Researcher: How does a helical minibinder grip a face of beta strands where greasy side chains lie among charged ones and exposed backbone groups? The target is an aminoglycoside phosphotransferase domain-containing protein from Gallibacterium.

Target sequence: MTRGSEIITIADQRYVVRYQTPELALLGVDRAREAAVLNYLAAVDNKAMIFPTMIEQHSQQLVVSYIWGKTAKKWTKPLLKKVAVALKQLQQQTVFAALDEVNIIERCSALAKYAPNLIAPTIEPQLTELKSLCHFDLHLGNIVKTGQKLAFIDWEYAGSAHPFWELALFLQANHLTKRQENYFLKHYFSDHPLLSFRQWQAQKKSCLQWADYLIALWLICHQQLN

Starting binder: LSPQQQQIARKFAAILTAELDAGNVTNVRRLEEFANEFIRKERIRTGGDPALFPQRFIVYLVIIGVELFDEWEERERRLGRRRPQ

Modelled complex:
Amino acid sequence: MTRGSEIITIADQRYVVRYQTPELALLGVDRAREAAVLNYLAAVDNKAMIFPTMIEQHSQQLVVSYIWGKTAKKWTKPLLKKVAVALKQLQQQTVFAALDEVNIIERCSALAKYAPNLIAPTIEPQLTELKSLCHFDLHLGNIVKTGQKLAFIDWEYAGSAHPFWELALFLQANHLTKRQENYFLKHYFSDHPLLSFRQWQAQKKSCLQWADYLIALWLICHQQLN
Amino acid sequence: LSPQQQQIARKFAAILTAELDAGNVTNVRRLEEFANEFIRKERIRTGGDPALFPQRFIVYLVIIGVELFDEWEERERRLGRRRPQ
Repeated sequence: MTRGSEIITIADQRYVVRYQTPELALLGVDRAREAAVLNYLAAVDNKAMIFPTMIEQHSQQLVVSYIWGKTAKKWTKPLLKKVAVALKQLQQQTVFAALDEVNIIERCSALAKYAPNLIAPTIEPQLTELKSLCHFDLHLGNIVKTGQKLAFIDWEYAGSAHPFWELALFLQANHLTKRQENYFLKHYFSDHPLLSFRQWQAQKKSCLQWADYLIALWLICHQQLN
Repeated sequence: LSPQQQQIARKFAAILTAELDAGNVTNVRRLEEFANEFIRKERIRTGGDPALFPQRFIVYLVIIGVELFDEWEERERRLGRRRPQ
């Protein structure tokens, strides 16, 4: 079961209770890694963003603050710019050993036996050693607008990885038009201290193929486990 | 946890287990209703002492409640039927 999360209101306080199962672990959910990410985010000084806070971790459960606000129903240029700038700000520096690595190709290998008819990509991208915080599940449902600030929620897939893996998964999951994609990438790469659009262009075909493969594997495995 | 809080938590678990087994708590909304009513009654029984129900203790009860509910759902799935009421 991929639910892994309950929103519960007790004593006039709303909580998100996140739990672990072997099935969720197979799909890439890791509550210990999520807790480490939330602790990292608590130390981030970013006036434009709000993050969920880790309230408690007990056994195989994580209790996280509920973020009040509204999700958007569609992608707009203002939202794409805010998301691109926010991702860049989170990913323009190396995350040292504070966060566990998420290896996208290894994630695919773990799922591949459940979908033997899907053909894996044959070319691995040639990426630099940069490892940054990656969310890995950004879509409209996980992006909350609260006043002038933006919140990314549901960090259960998050970890340390090369940011091009985040870009690839974001683009393959969100079905942007070409104009929307170009607008997002323009703002992501604008004044990026570590990465360039040219580097993305050189590796994007391979990154996008692996992202597409992971998404397909995930959907097949999710359906079998539910 | 204080000894009194430990006693309250054991009581919460025992009563919730009975309610689950009786089929009175079958979804998250019913779990919310149970937990809120339990806390309300216990606050009255203990004289409204604010030191007994700090946020950390409420969160602890939430954790117990969700664990018991998830165990009950898994058991019902394995058995393929509801328990008699």

Modeller: It has to cover nonpolar surface without stranding polar groups, here using helices 2 and 3. All structures and effects are computed, not measured, and reflect how a structure prediction model rates the interface.

Researcher: What does V28->Y do in binder helix 2?

Modeller: It is predicted to impair binding. V28 rests against target E6, whereas the tyrosine mutant cannot be placed reliably on the target. The ring may be too bulky there. The starting design remains the running best.

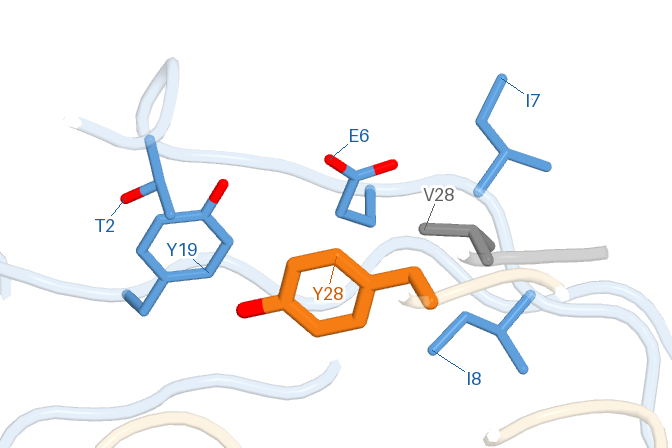
Binder V28->Y near target E6, I8 and Y19, with the old side chain gray, the new one orange and target residues blue. Only one of the repeated predictions is pictured each time, with dashes for its possible hydrogen bonds; the text follows the consensus of the predictions, so the two can differ.

Researcher: And V62->I with V66->F, in helix 3?

Modeller: That pair comes out far ahead in the prediction and becomes the running best. I62 keeps valine's contacts with target I10 and Y15 and adds I8. F66 retains target V17 and trades Q61 for E6 and I8. Elsewhere, binder Q55 gains target Y15, while binder L31 and I58 lose target I8 and A11, respectively. The larger side chains probably fill space around I8, though their shares are not separated.

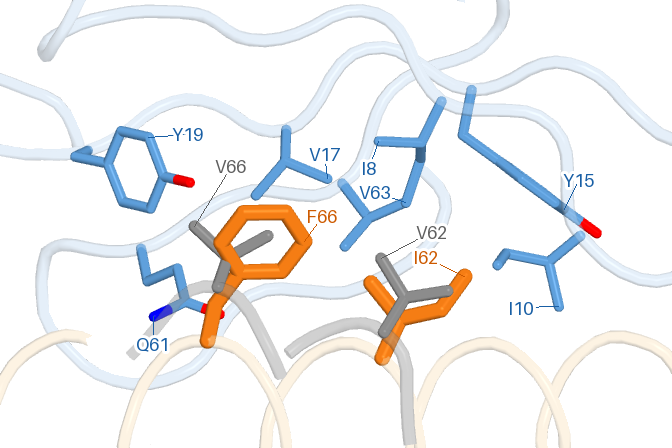
V62->I and V66->F with target I8, I10, Y15 and V17.

Researcher: What about E32->F in helix 2?

Modeller: It is predicted to be strongly deleterious. E32 lies against target I8 and T9 and hydrogen-bonds to the T9 backbone. Phenylalanine cannot make that bond, which may be why no convincing complex emerges.

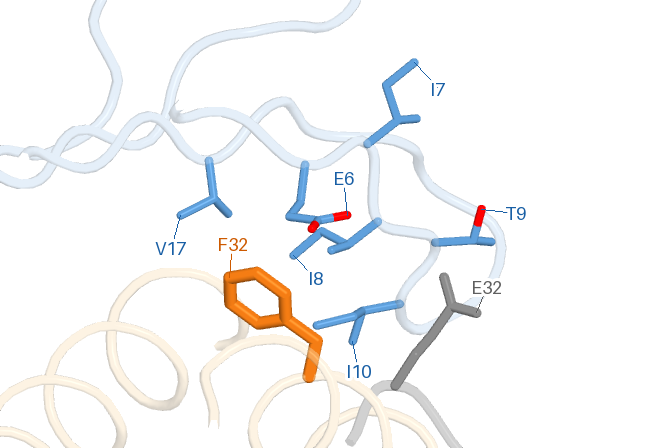
E32->F with target I8, T9 and I10.

Researcher: Does E67->D in helix 3 matter?

Modeller: It is predicted to be neutral, so E67 stays. The glutamate hydrogen-bonds to target H58 and the shorter aspartate to target Q61, apparently an even exchange.

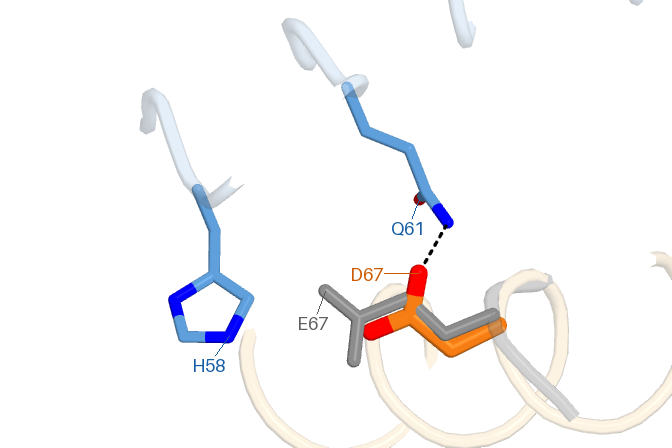
E67->D with target H58 and Q61.

Researcher: How does I63->F fare, a turn earlier?

Modeller: It comes out level in the prediction and is not kept. I63 touches target E56, H58, Q61 and V63, and phenylalanine adds Q57 and L62. Reaching more residues need not make a better interface.

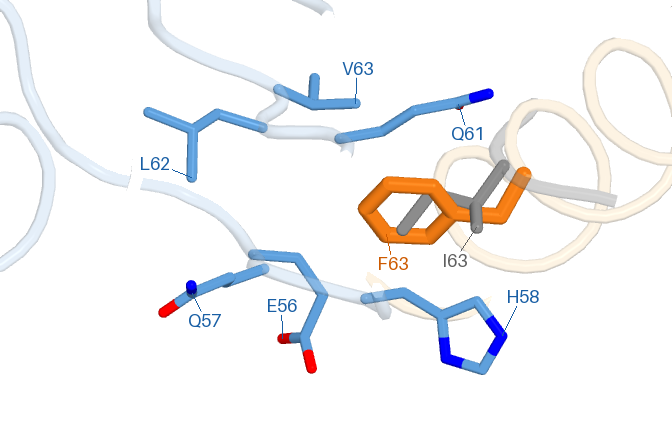
I63->F with target E56, Q57, H58, Q61, L62 and V63.

Researcher: And Q55->R with I63->M, both in helix 3?

Modeller: This mutant falls behind in the prediction. R55 keeps glutamine's contact with target Y15 and adds target I55, but M63 loses target E56 while retaining H58, Q61 and V63. Flexible methionine may fit less snugly, although either substitution could be responsible.

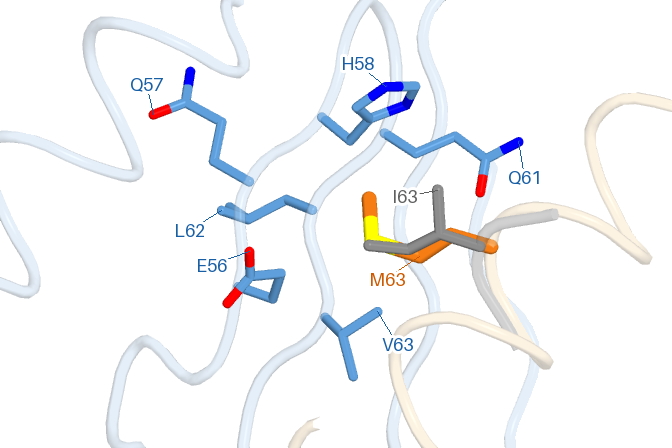
I63->M with target E56, H58, Q61 and V63.

Researcher: What happens with A35->I in helix 2?

Modeller: It is predicted to improve binding and joins the running best. Alanine only grazes target I10, whereas isoleucine sits against it, plausibly closing a hydrophobic gap.

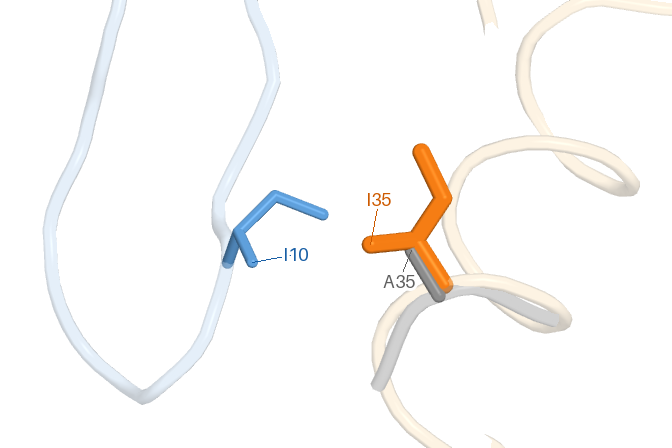
A35->I with target I10.

Researcher: What of V28->E with E32->D, on the same helix?

Modeller: Together they are predicted to impair binding severely. In the running best, V28 meets target E6, and E32 touches target I8 and bonds to the T9 backbone. The mutant has no dependable placement. E28 might repel E6, and aspartate might fall short of the backbone, but neither effect is isolated.

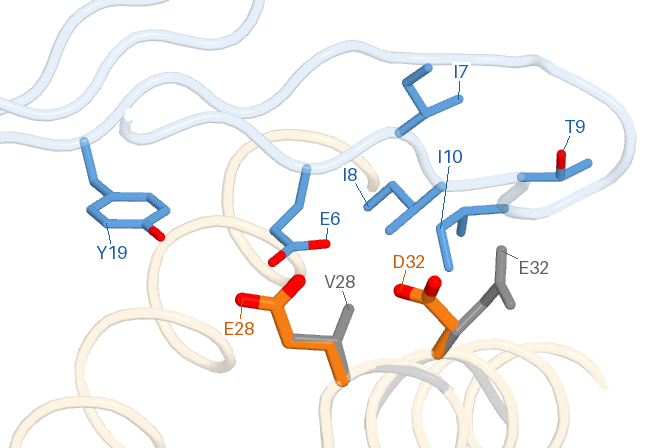
V28->E and E32->D laid onto the earlier design's pose, with target E6, I8 and T9.

Researcher: And R30->Q in helix 2 with Q55->E in helix 3?

Modeller: The pair is predicted to be neutral, and neither is carried forward. Position 30 makes no lasting target contact with either residue. E55 lies against target Y15 as glutamine does and adds a hydrogen bond to it, perhaps offset by the cost of taking water away from a charge.

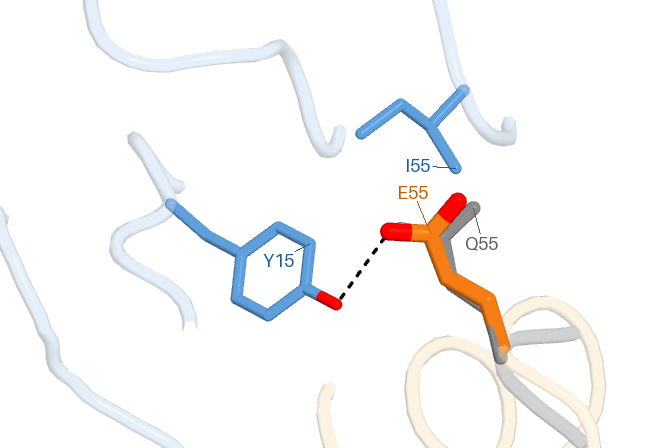
Q55->E with target Y15 and I55.

Researcher: How about I35->W with N36->L in helix 2?

Modeller: That mutant comes out far behind in the prediction, with its position on the target unresolved. I35 and N36 both contact target I10, and N36 also hydrogen-bonds to the backbone of target T9 and A11. Leucine cannot supply those bonds, and tryptophan may overfill the space. Either could explain the result.

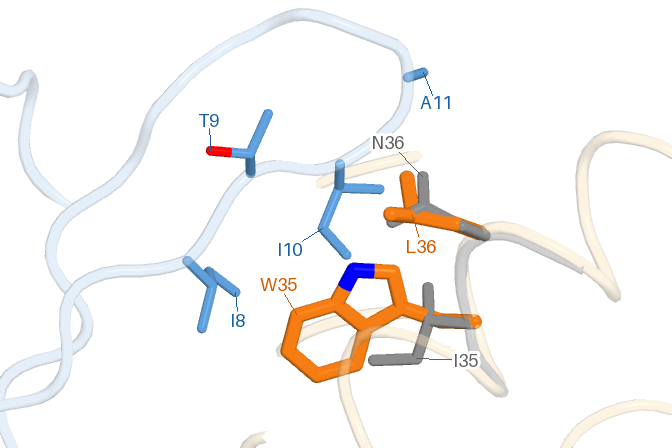
I35->W and N36->L laid onto the earlier design's pose, with target T9, I10 and A11.

Researcher: What does F66->I do in helix 3?

Modeller: It is predicted to be highly deleterious. Isoleucine keeps target V17 and picks up Y19, but gives up the ring's contacts with E6 and I8. As a lone substitution, it shows that F66 matters in this design, probably because its broad ring spans neighbouring strands.

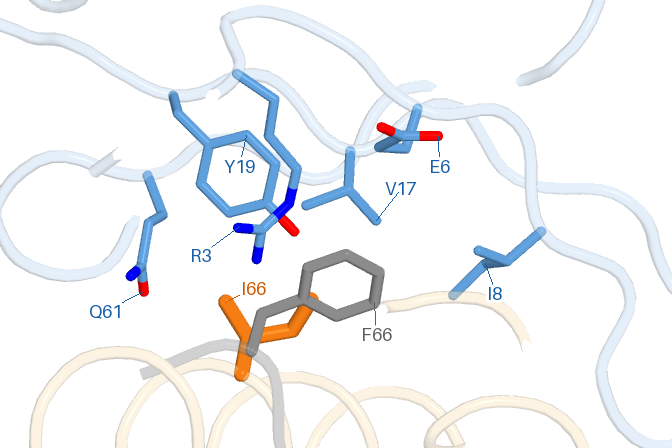
F66->I with target E6, I8, V17 and Y19.

Researcher: And R56->Y with I63->S, also in helix 3?

Modeller: They are predicted to impair binding greatly. Position 56 has no consistent target partner before or after. S63 hydrogen-bonds to target E56 but loses isoleucine's packing against E56, H58 and V63. The binder shifts, making new contacts with target Y19, I10 and A11, while its Q55 leaves target Y15 and its V59 leaves target E56 and V63. Lost nonpolar bulk at 63 seems the likelier cause.

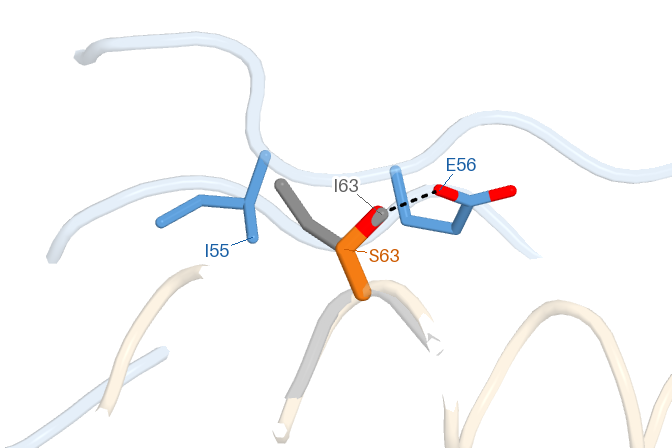
I63->S with target I55 and E56, the old binder laid onto the new pose.

Researcher: What about N36->F with I63->Q, one on each helix?

Modeller: This mutant also lands far behind in the prediction, and no trustworthy arrangement is found. Phenylalanine cannot reproduce N36's bonds to the target backbone at T9 and A11, and glutamine puts a polar amide where I63 meets target E56, H58 and V63. Both may contribute.

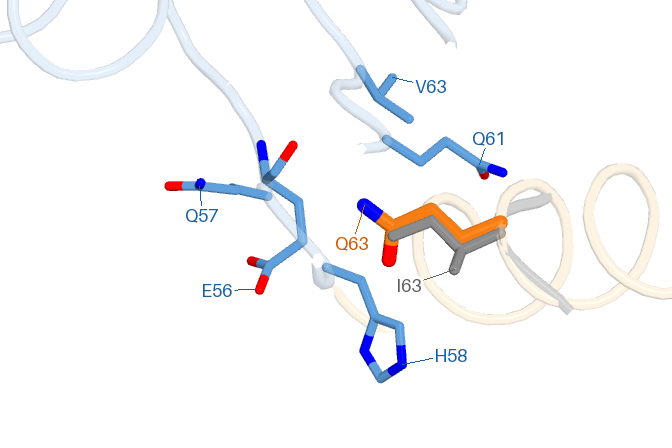
I63->Q laid onto the earlier design's pose, with target E56, H58 and V63.

Researcher: How does V59->L fare in helix 3?

Modeller: It is predicted to be deleterious. V59 nestles among target Y15, I55, E56 and V63, while leucine keeps only Y15 and I55. The binder moves, so its V28, Q55 and I58 lose target E6, Y15 and I10, respectively, despite new contacts elsewhere with target I10, A11 and I55. This spot seems sized for valine.

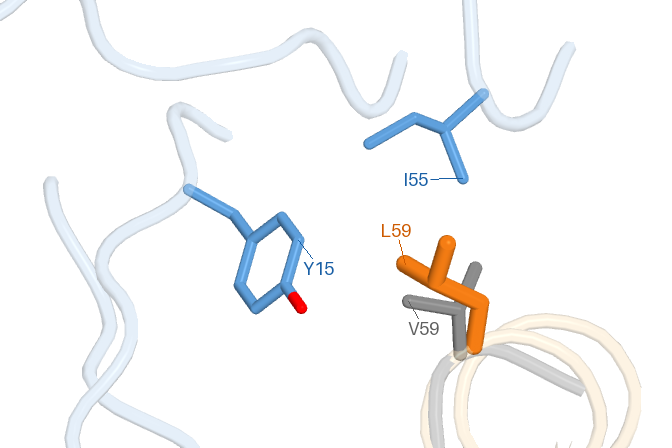
V59->L with target Y15 and I55, the old binder laid onto the new pose.

Researcher: And E67->I with D70->L, further along that helix?

Modeller: The pair is predicted to be beneficial and becomes the running best. I67 replaces a hydrogen bond to target H58 with packing against it. D70 only brushes target Q61, whereas L70 lies against target Y19. Nonpolar side chains may suit these ring faces better than acids do, though the credit cannot be divided.

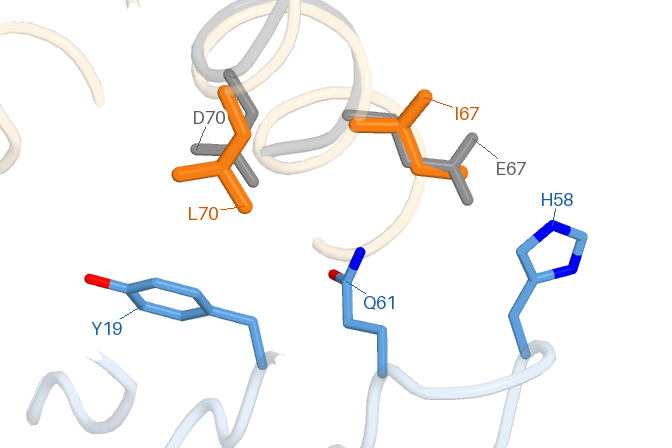
E67->I and D70->L with target Y19, H58 and Q61.

Researcher: What about V28->K in helix 2 with I67->Y in helix 3?

Modeller: That mutant comes out behind in the prediction. K28 keeps valine's contact with target E6 and adds packing and a hydrogen bond to target Y19. Y67, however, loses target H58 and scarcely reaches Q61. That loss may outweigh the gains, or lysine may carry its own cost.

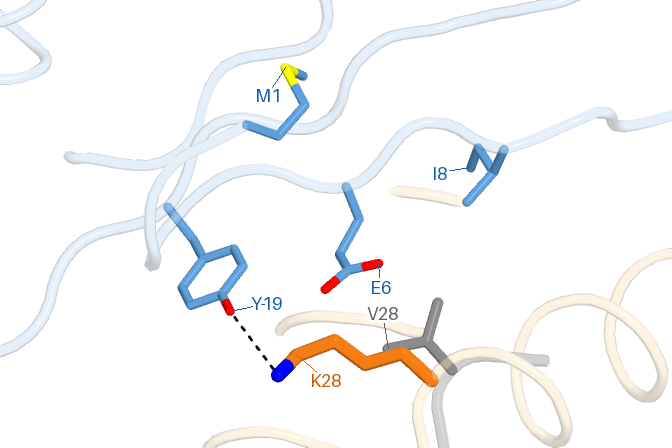
V28->K with target E6, I8 and Y19.

Researcher: Which design is best overall?

Modeller: The one carrying A35->I, V62->I, V66->F, E67->I and D70->L. It comes out far ahead of the start in the prediction, with a confidently modelled interface.

Its sequence: LSPQQQQIARKFAAILTAELDAGNVTNVRRLEEFINEFIRKERIRTGGDPALFPQRFIVYLIIIGFILFLEWEERERRLGRRRPQ

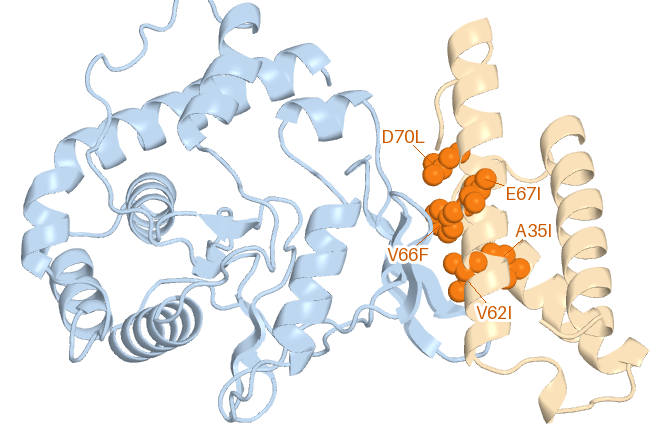
The final complex, with the target pale blue, the binder pale orange and side chains that differ from the start as orange spheres.

Researcher: So what does this target want from a binder?

Modeller: On helix 2, the predictions favor polar side chains that bond to the target's backbone: E32 to T9, and N36 to T9 and A11. Binder R29 also bonds to the backbone of target I7 in the final model. Beside these, they favor compact V28 against target E6 and I35 against target I10.

On helix 3, they favor a fitted hydrophobic stripe: small V59 by target Y15 and V63, I62 and aromatic F66 over target I8, isoleucine or phenylalanine at 63, and, as a pair, I67 and L70 against target H58 and Y19.

They disfavor rings at 28 and 32, leucine at 59 and isoleucine in place of F66. Judging only from paired substitutions, they also disfavor nonpolar residues at 36 and polar ones at 63. An extra contact or hydrogen bond alone does not ensure better predicted binding.